Student: What is the target, and where does the binder sit?

Tutor: It is YbeY, an endoribonuclease from Pseudomonadota. The binder, a nanobody, lies across a surface of strands, helices and loops. The structures are computed, and every verdict comes from predictions, with no affinity measured.

Student: Here is the target: MHLILNNFKSSKFIKLSKAEILNIVEEVLKTVEYKFTKNHQLNLSFVSSEEMKLLNKTYRNKDKPTNVLSFEMPKNFPVGDEKTLIGEIALCEEIIYEESKKYKKIFENRLKHMIIHGLLHLIGFDHVNKDEGNKMESVEKKIMKSISAGDPY

And the starting nanobody: QVQLQESGGGLVQAGGSLRLSCAASGNIDGIYLMGWYRQAPGKERELVASIMRLGSAMYADSVKGRFTISRDNAKNTVYLQMNSLKPEDTAVYYCAAAVVKPDKDSGRIKIDATYWGQGTQVTVSS

Structure prediction before any mutation:
Amino acid sequence: MHLILNNFKSSKFIKLSKAEILNIVEEVLKTVEYKFTKNHQLNLSFVSSEEMKLLNKTYRNKDKPTNVLSFEMPKNFPVGDEKTLIGEIALCEEIIYEESKKYKKIFENRLKHMIIHGLLHLIGFDHVNKDEGNKMESVEKKIMKSISAGDPY
Amino acid sequence: QVQLQESGGGLVQAGGSLRLSCAASGNIDGIYLMGWYRQAPGKERELVASIMRLGSAMYADSVKGRFTISRDNAKNTVYLQMNSLKPEDTAVYYCAAAVVKPDKDSGRIKIDATYWGQGTQVTVSS
Repeated sequence: MHLILNNFKSSKFIKLSKAEILNIVEEVLKTVEYKFTKNHQLNLSFVSSEEMKLLNKTYRNKDKPTNVLSFEMPKNFPVGDEKTLIGEIALCEEIIYEESKKYKKIFENRLKHMIIHGLLHLIGFDHVNKDEGNKMESVEKKIMKSISAGDPY
Repeated sequence: QVQLQESGGGLVQAGGSLRLSCAASGNIDGIYLMGWYRQAPGKERELVASIMRLGSAMYADSVKGRFTISRDNAKNTVYLQMNSLKPEDTAVYYCAAAVVKPDKDSGRIKIDATYWGQGTQVTVSS
């Protein structure tokens, strides 16, 4: 599959390589038995707190920054080609860094968790009710353990 | 309402370059995706390139490596840089934009409306 990273090299805190992020993404997809090919694409964009605040206001009607936002392909946009774009994930490294300090997590492990969390949202997991939330958290813990990134909860 | 105004089309010899522009105006805050489509005589409209709100781009296989889509947020304008043009690139090129509504509870996106430009002719002579 193709992993696209935007604003990655302007990061202040990220020590992960593109290859490491791709391995995490593929581990998520394999764990949940999501079939993918070399033609599948996922885009990750690293954004400032100011940009994340604007995105969160525009698309969630919440006038504050957040750690991660997931953006699926709109189903009725006339794309013409049946490309397999899984979606787009916005990550705010500043907020993730602040959260890692607040929750006493290693920054890279918090970042890995947010990538996993955002990707699970794109492929249909949700926190709308307790049962869906417990299932999503269980899958997140399993994946985090498999990549030796600690317990996210 | 969103209005899309295309420019930059014209006549060019094979191997040449053109840069298309599409300026968006009106209620542009909710624009989520923008793209370029083309339609040659006797053919169906096809995707050329699209760009998501965060700058992620998709391309038709026929234009990969030759065309680049980009976005200038300050000008609310999307560009298509077309290099190494071929006669088979001859078509009317249309700009399109998808506007979405906020969803407070999930990452699910609802398109509110899709807007199209009037098109700009690109003709590549041999």

Which residues make up the site?

Tutor: Numbering each chain sequentially, without an antibody scheme, the target offers helical Tyr59 and Arg60, a stretch from Val68 to Pro74, Glu88 on a strand, and a helix bearing His121 and Asp126.

Student: Could M52H cost the binder some of its grip?

Tutor: Yes, the predicted grip loosens greatly. In CDR2, Met52 touches the target's Phe71, Met73 and Glu88, whereas histidine reaches only Glu88. Its rigid, polar ring probably fits this partly greasy spot poorly.

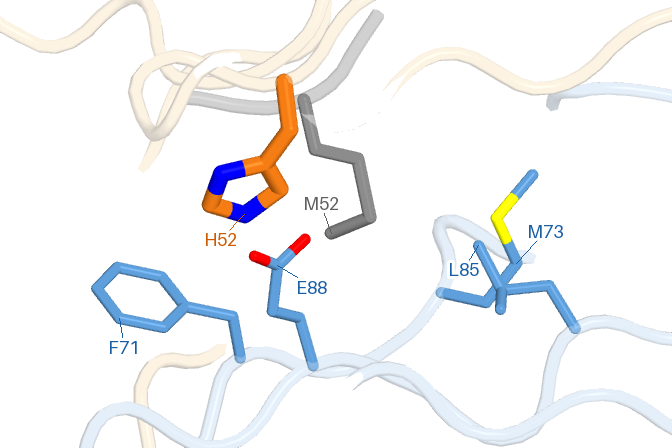
M52H near the target's Phe71, Met73 and Glu88, with the old side chain gray, the new orange and target residues blue. In every panel, a dashed line is a polar contact in that particular model; the text goes by what most predictions agree on, which may be fewer bonds.

Student: Is G55K bad news for binding?

Tutor: No, the prediction is neutral. Gly55 in CDR2 only grazes the target's Glu88, and lysine finds no lasting partner. The starting design remains the baseline.

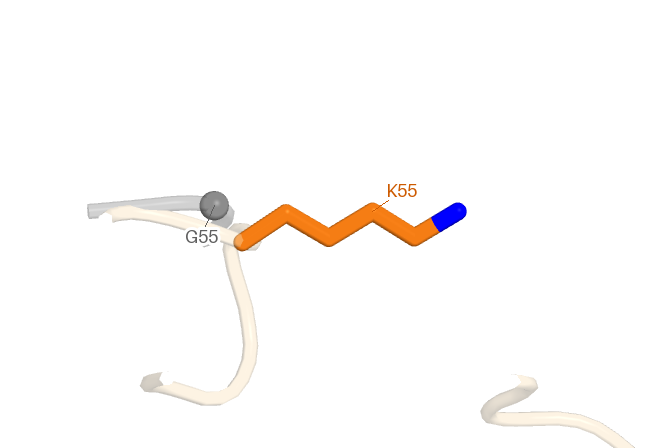
G55K, with no target residue close enough to draw.

Student: I need a binder at least as good as the baseline. Does R53W+I109L clear that bar?

Tutor: Yes, it is predicted to match it, but is not kept. In CDR2, tryptophan retains the target's Leu55 and trades Tyr59 for Leu54. In CDR3, Ile109 has a backbone hydrogen bond to the target's Glu72; leucine pairs backbones with Ser70 and Glu72 and rests against Tyr59 and Phe71. The extra contacts bring no net gain.

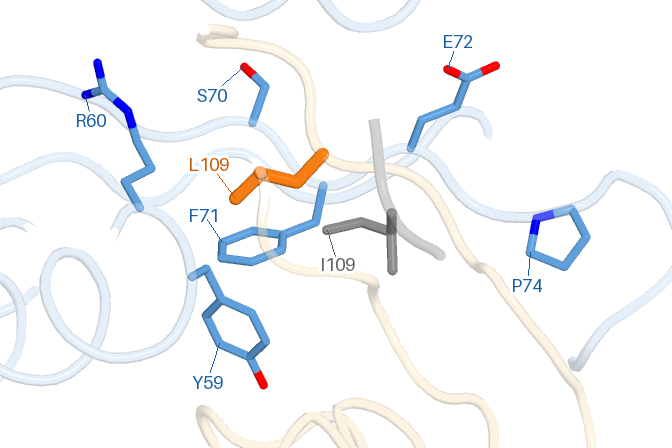
I109L beside the target's Tyr59, Ser70, Phe71 and Glu72.

Student: Could Y32R weaken the hold?

Tutor: Yes, the modelled hold weakens. Tyr32 in CDR1 lies against the target's Tyr59, Phe71 and Pro74. Arginine loses Pro74, though it keeps the rings and still hydrogen-bonds to the target's backbone. A charge may be unwelcome in such nonpolar company.

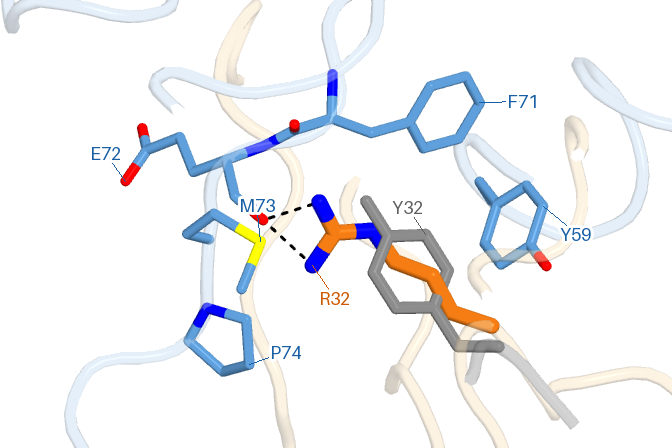
Y32R among the target's Tyr59, Phe71 and Pro74.

Student: Does D103Y spell trouble?

Tutor: No, predicted binding rises, and this becomes the baseline. Asp103 in CDR3 pairs backbones with the target's Tyr59; tyrosine instead touches Asp126. The binder's Tyr32 also switches its hydrogen bond from the Glu72 backbone to Glu88. The benefit may lie in a rearranged loop or in shedding a negative charge.

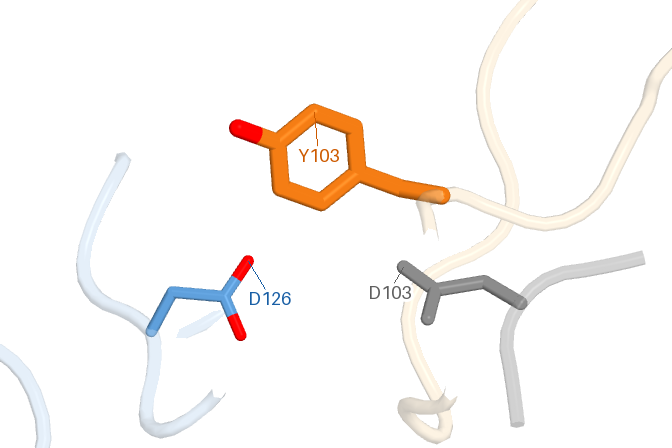
D103Y by the target's Asp126, with the old binder laid onto the new pose.

Student: Does A98Y+R108Y measure up to that baseline?

Tutor: Yes, it surpasses it in the predictions, and both CDR3 replacements carry forward. Ala98 has no stable contact, while tyrosine reaches the target's Pro74. Arg108 gives up salt bridges to Glu72 and Asp126; its successor lies against Ser70, Glu72, His121 and Leu122 and hydrogen-bonds to Glu72. Burying rings may outweigh the charge pairing, but neither replacement can be credited separately.

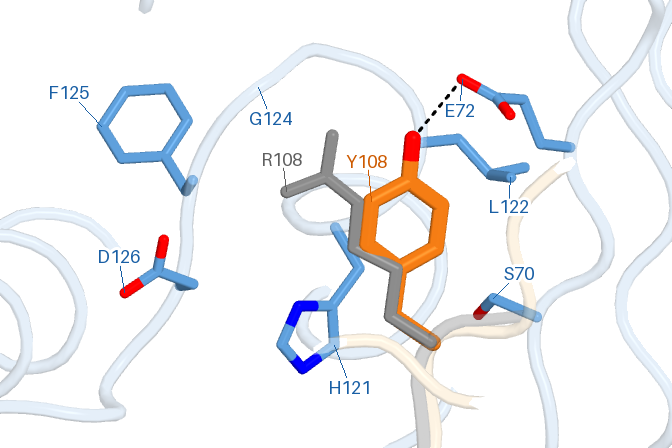
R108Y among the target's Ser70, Glu72, His121, Leu122 and Asp126.

Student: Could M52T+G107V+I109L cost some grip?

Tutor: No, the computed grip tightens, making this the baseline. Thr52 gives up methionine's contacts with the target's Met73 and Leu85 but hydrogen-bonds to Glu88, so losing Met73 need not be costly. Val107 in CDR3 keeps glycine's backbone pairing with Ser70 and adds nonpolar contact with Val68 and Leu69. Leu109 has the same partners that isoleucine has by now. The credit belongs to the combination.

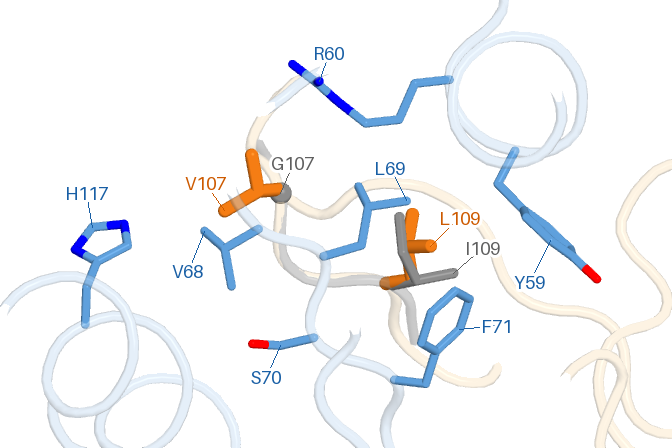
I109L and G107V along the target's Tyr59, Arg60 and Val68 to Phe71.

Student: Is S56N+P102G+L109N bad for binding?

Tutor: Yes, binding is predicted to suffer. Asn56 in CDR2 preserves serine's hydrogen bonds to the target's Asn6 and Glu88. In CDR3, Pro102 and Leu109 both rest against Tyr59 and Arg60. Glycine offers only a backbone bond to Tyr59, and Asn109, though still paired with Ser70 and Glu72, loses both helix residues. Stripping that nonpolar cover is a plausible cause.

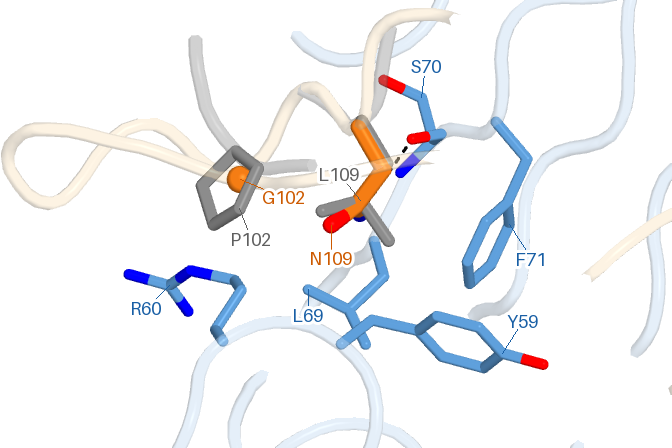
L109N and P102G near the target's Tyr59, Arg60 and Phe71.

Student: Does V107P clear the bar?

Tutor: Yes, it draws level in the predictions, and the baseline stands. Proline loses the target's Val68 but keeps Leu69 and the backbone bond to Ser70, suggesting that Val68 is dispensable.

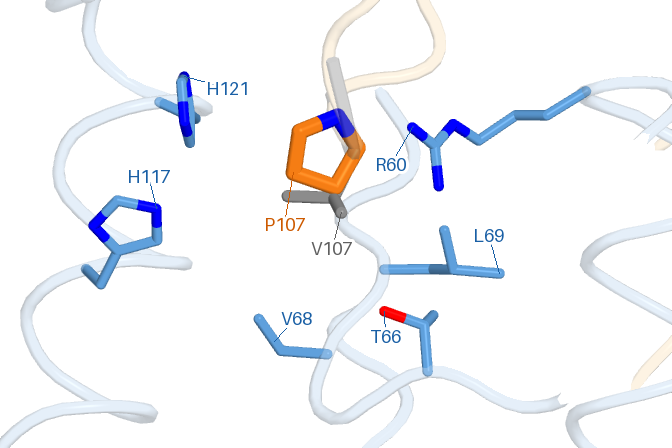
V107P near the target's Val68 and Leu69.

Student: Could M58N+K104E loosen the hold?

Tutor: No, the expected hold stays as before. In CDR2, Met58 touches the target's Phe77 and Leu85, while asparagine touches Val79. Position 104 in CDR3 has no consistent partner with either charge. Both positions seem tolerant.

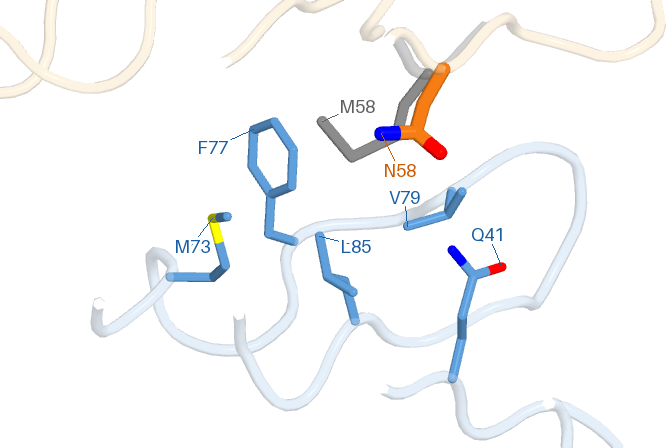
M58N near the target's Phe77, Val79 and Leu85.

Student: Is Y32I+S56N+M58N bad news?

Tutor: No, the predicted effect is neutral. Ile32 keeps the target's Phe71 but loses Tyr59 and the hydrogen bond to Glu88. Asn56 still bonds to Asn6 and Glu88, and Asn58 again moves to Val79. An uncharged, nonpolar residue apparently suffices at 32.

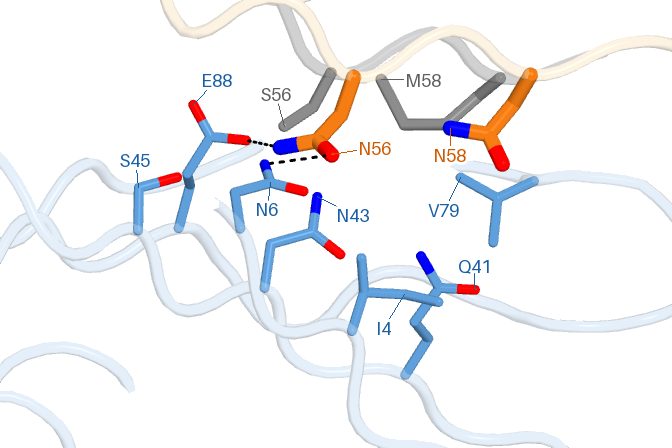
S56N and M58N near the target's Asn6, Asn43, Val79 and Glu88.

Student: Does I31R+Y103N+V107P at least equal the baseline?

Tutor: No, it is predicted to fall far short. Arg31 in CDR1 keeps isoleucine's backbone bond to the target's Tyr59. Tyr103 now only brushes Asp126, and asparagine pairs backbones with Tyr59, as aspartate does. Pro107 keeps Ser70 but loses Val68 and Leu69, while the binder's Pro102 and Asp105 let go of Arg60. Since V107P alone is tolerated, the other replacements or the combination are suspect.

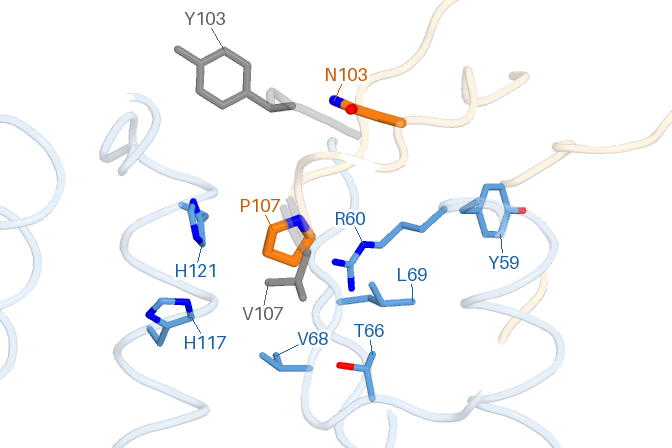
V107P and Y103N near the target's Tyr59, Arg60, Val68 and Leu69.

Student: Could S56R cost any grip?

Tutor: No, the modelled grip holds. Arginine abandons serine's hydrogen bonds to the target's Asn6 and Glu88 and leans against Ile4. Those bonds appear replaceable.

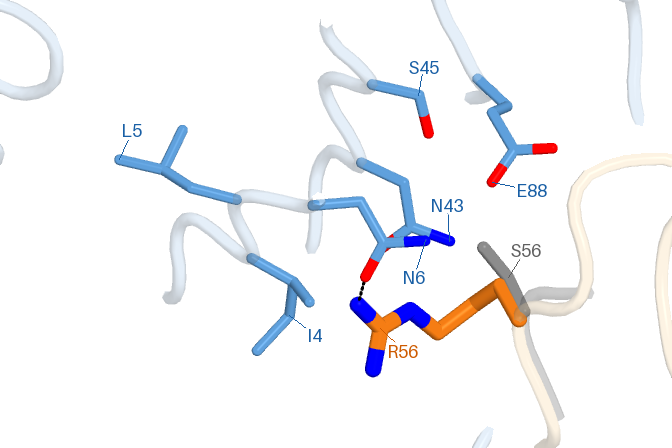
S56R near the target's Ile4, Asn6 and Glu88.

Student: Does G30L+Y32I hurt binding?

Tutor: No, predicted binding is about the same. Gly30 in CDR1 hardly reaches the target's Tyr59, whereas leucine contacts both Thr58 and Tyr59. Ile32 again keeps only Phe71. The added contact brings no net advantage, so the baseline stays.

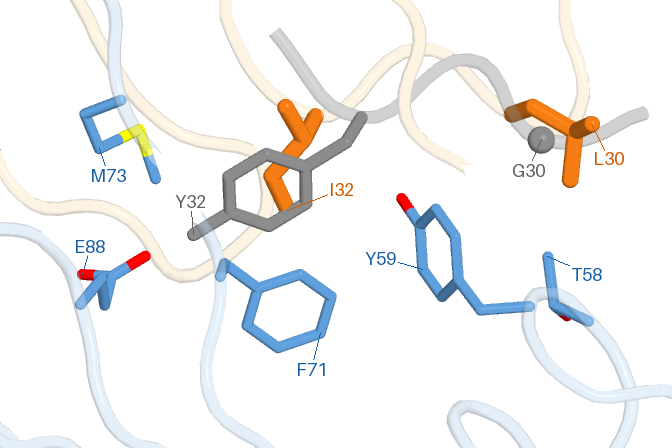
Y32I and G30L near the target's Thr58, Tyr59 and Phe71.

Student: Does Y103N+L109I meet the bar?

Tutor: No, it falls short in the predictions. Ile109 keeps all of leucine's partners. Asn103 trades a faint touch on the target's Asp126 for the Tyr59 backbone bond, and the binder's Pro102 and Asp105 again lose Arg60. Aspartate or asparagine at 103 may favor a less useful loop shape, though Y103N is never tested alone.

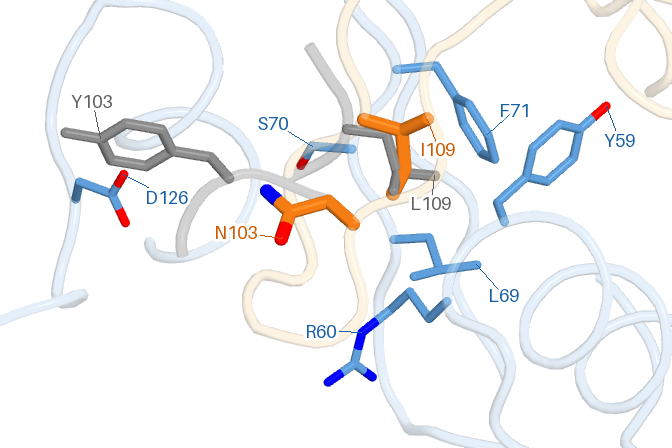
L109I and Y103N near the target's Tyr59, Arg60, Phe71 and Asp126.

Student: Which design is best overall?

Tutor: The one carrying M52T+A98Y+D103Y+G107V+R108Y+I109L. It is predicted to bind far better than the start, with a confidently modelled interface.

Its sequence is: QVQLQESGGGLVQAGGSLRLSCAASGNIDGIYLMGWYRQAPGKERELVASITRLGSAMYADSVKGRFTISRDNAKNTVYLQMNSLKPEDTAVYYCAAYVVKPYKDSVYLKIDATYWGQGTQVTVSS

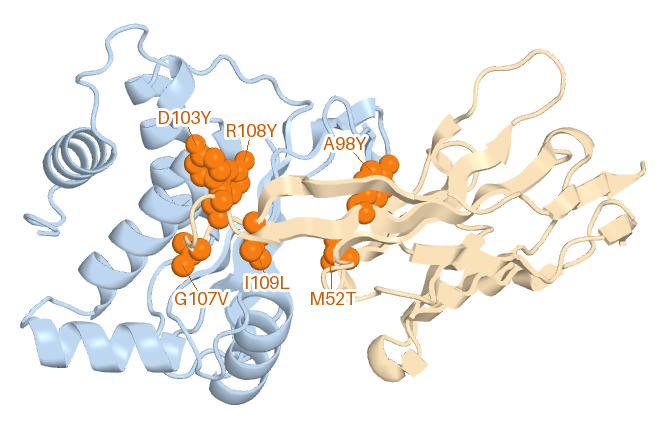
The final complex, with the target pale blue, the binder pale orange and side chains that differ from the start as orange spheres.

Student: So what does this target want from a binder?

Tutor: The predictions favor a CDR3 that pairs its backbone with the target's Ser70 and Glu72 and surrounds that pairing with nonpolar and aromatic side chains. That means valine or proline at binder position 107 by Leu69, tyrosine at 108 against His121 and Leu122, and leucine or probably isoleucine at 109, joining Pro102 over Tyr59 and Arg60. They also favor tyrosine at 103, and the best design has Tyr98 on Pro74, Thr52 bonded to Glu88, and an uncharged residue at 32 against Phe71.

Binder positions 55, 56, 58 and 104 look forgiving. The predictions argue against histidine at 52 and arginine at 32 and, less directly, against asparagine at 103 or removing the nonpolar side chains at 102 and 109 together.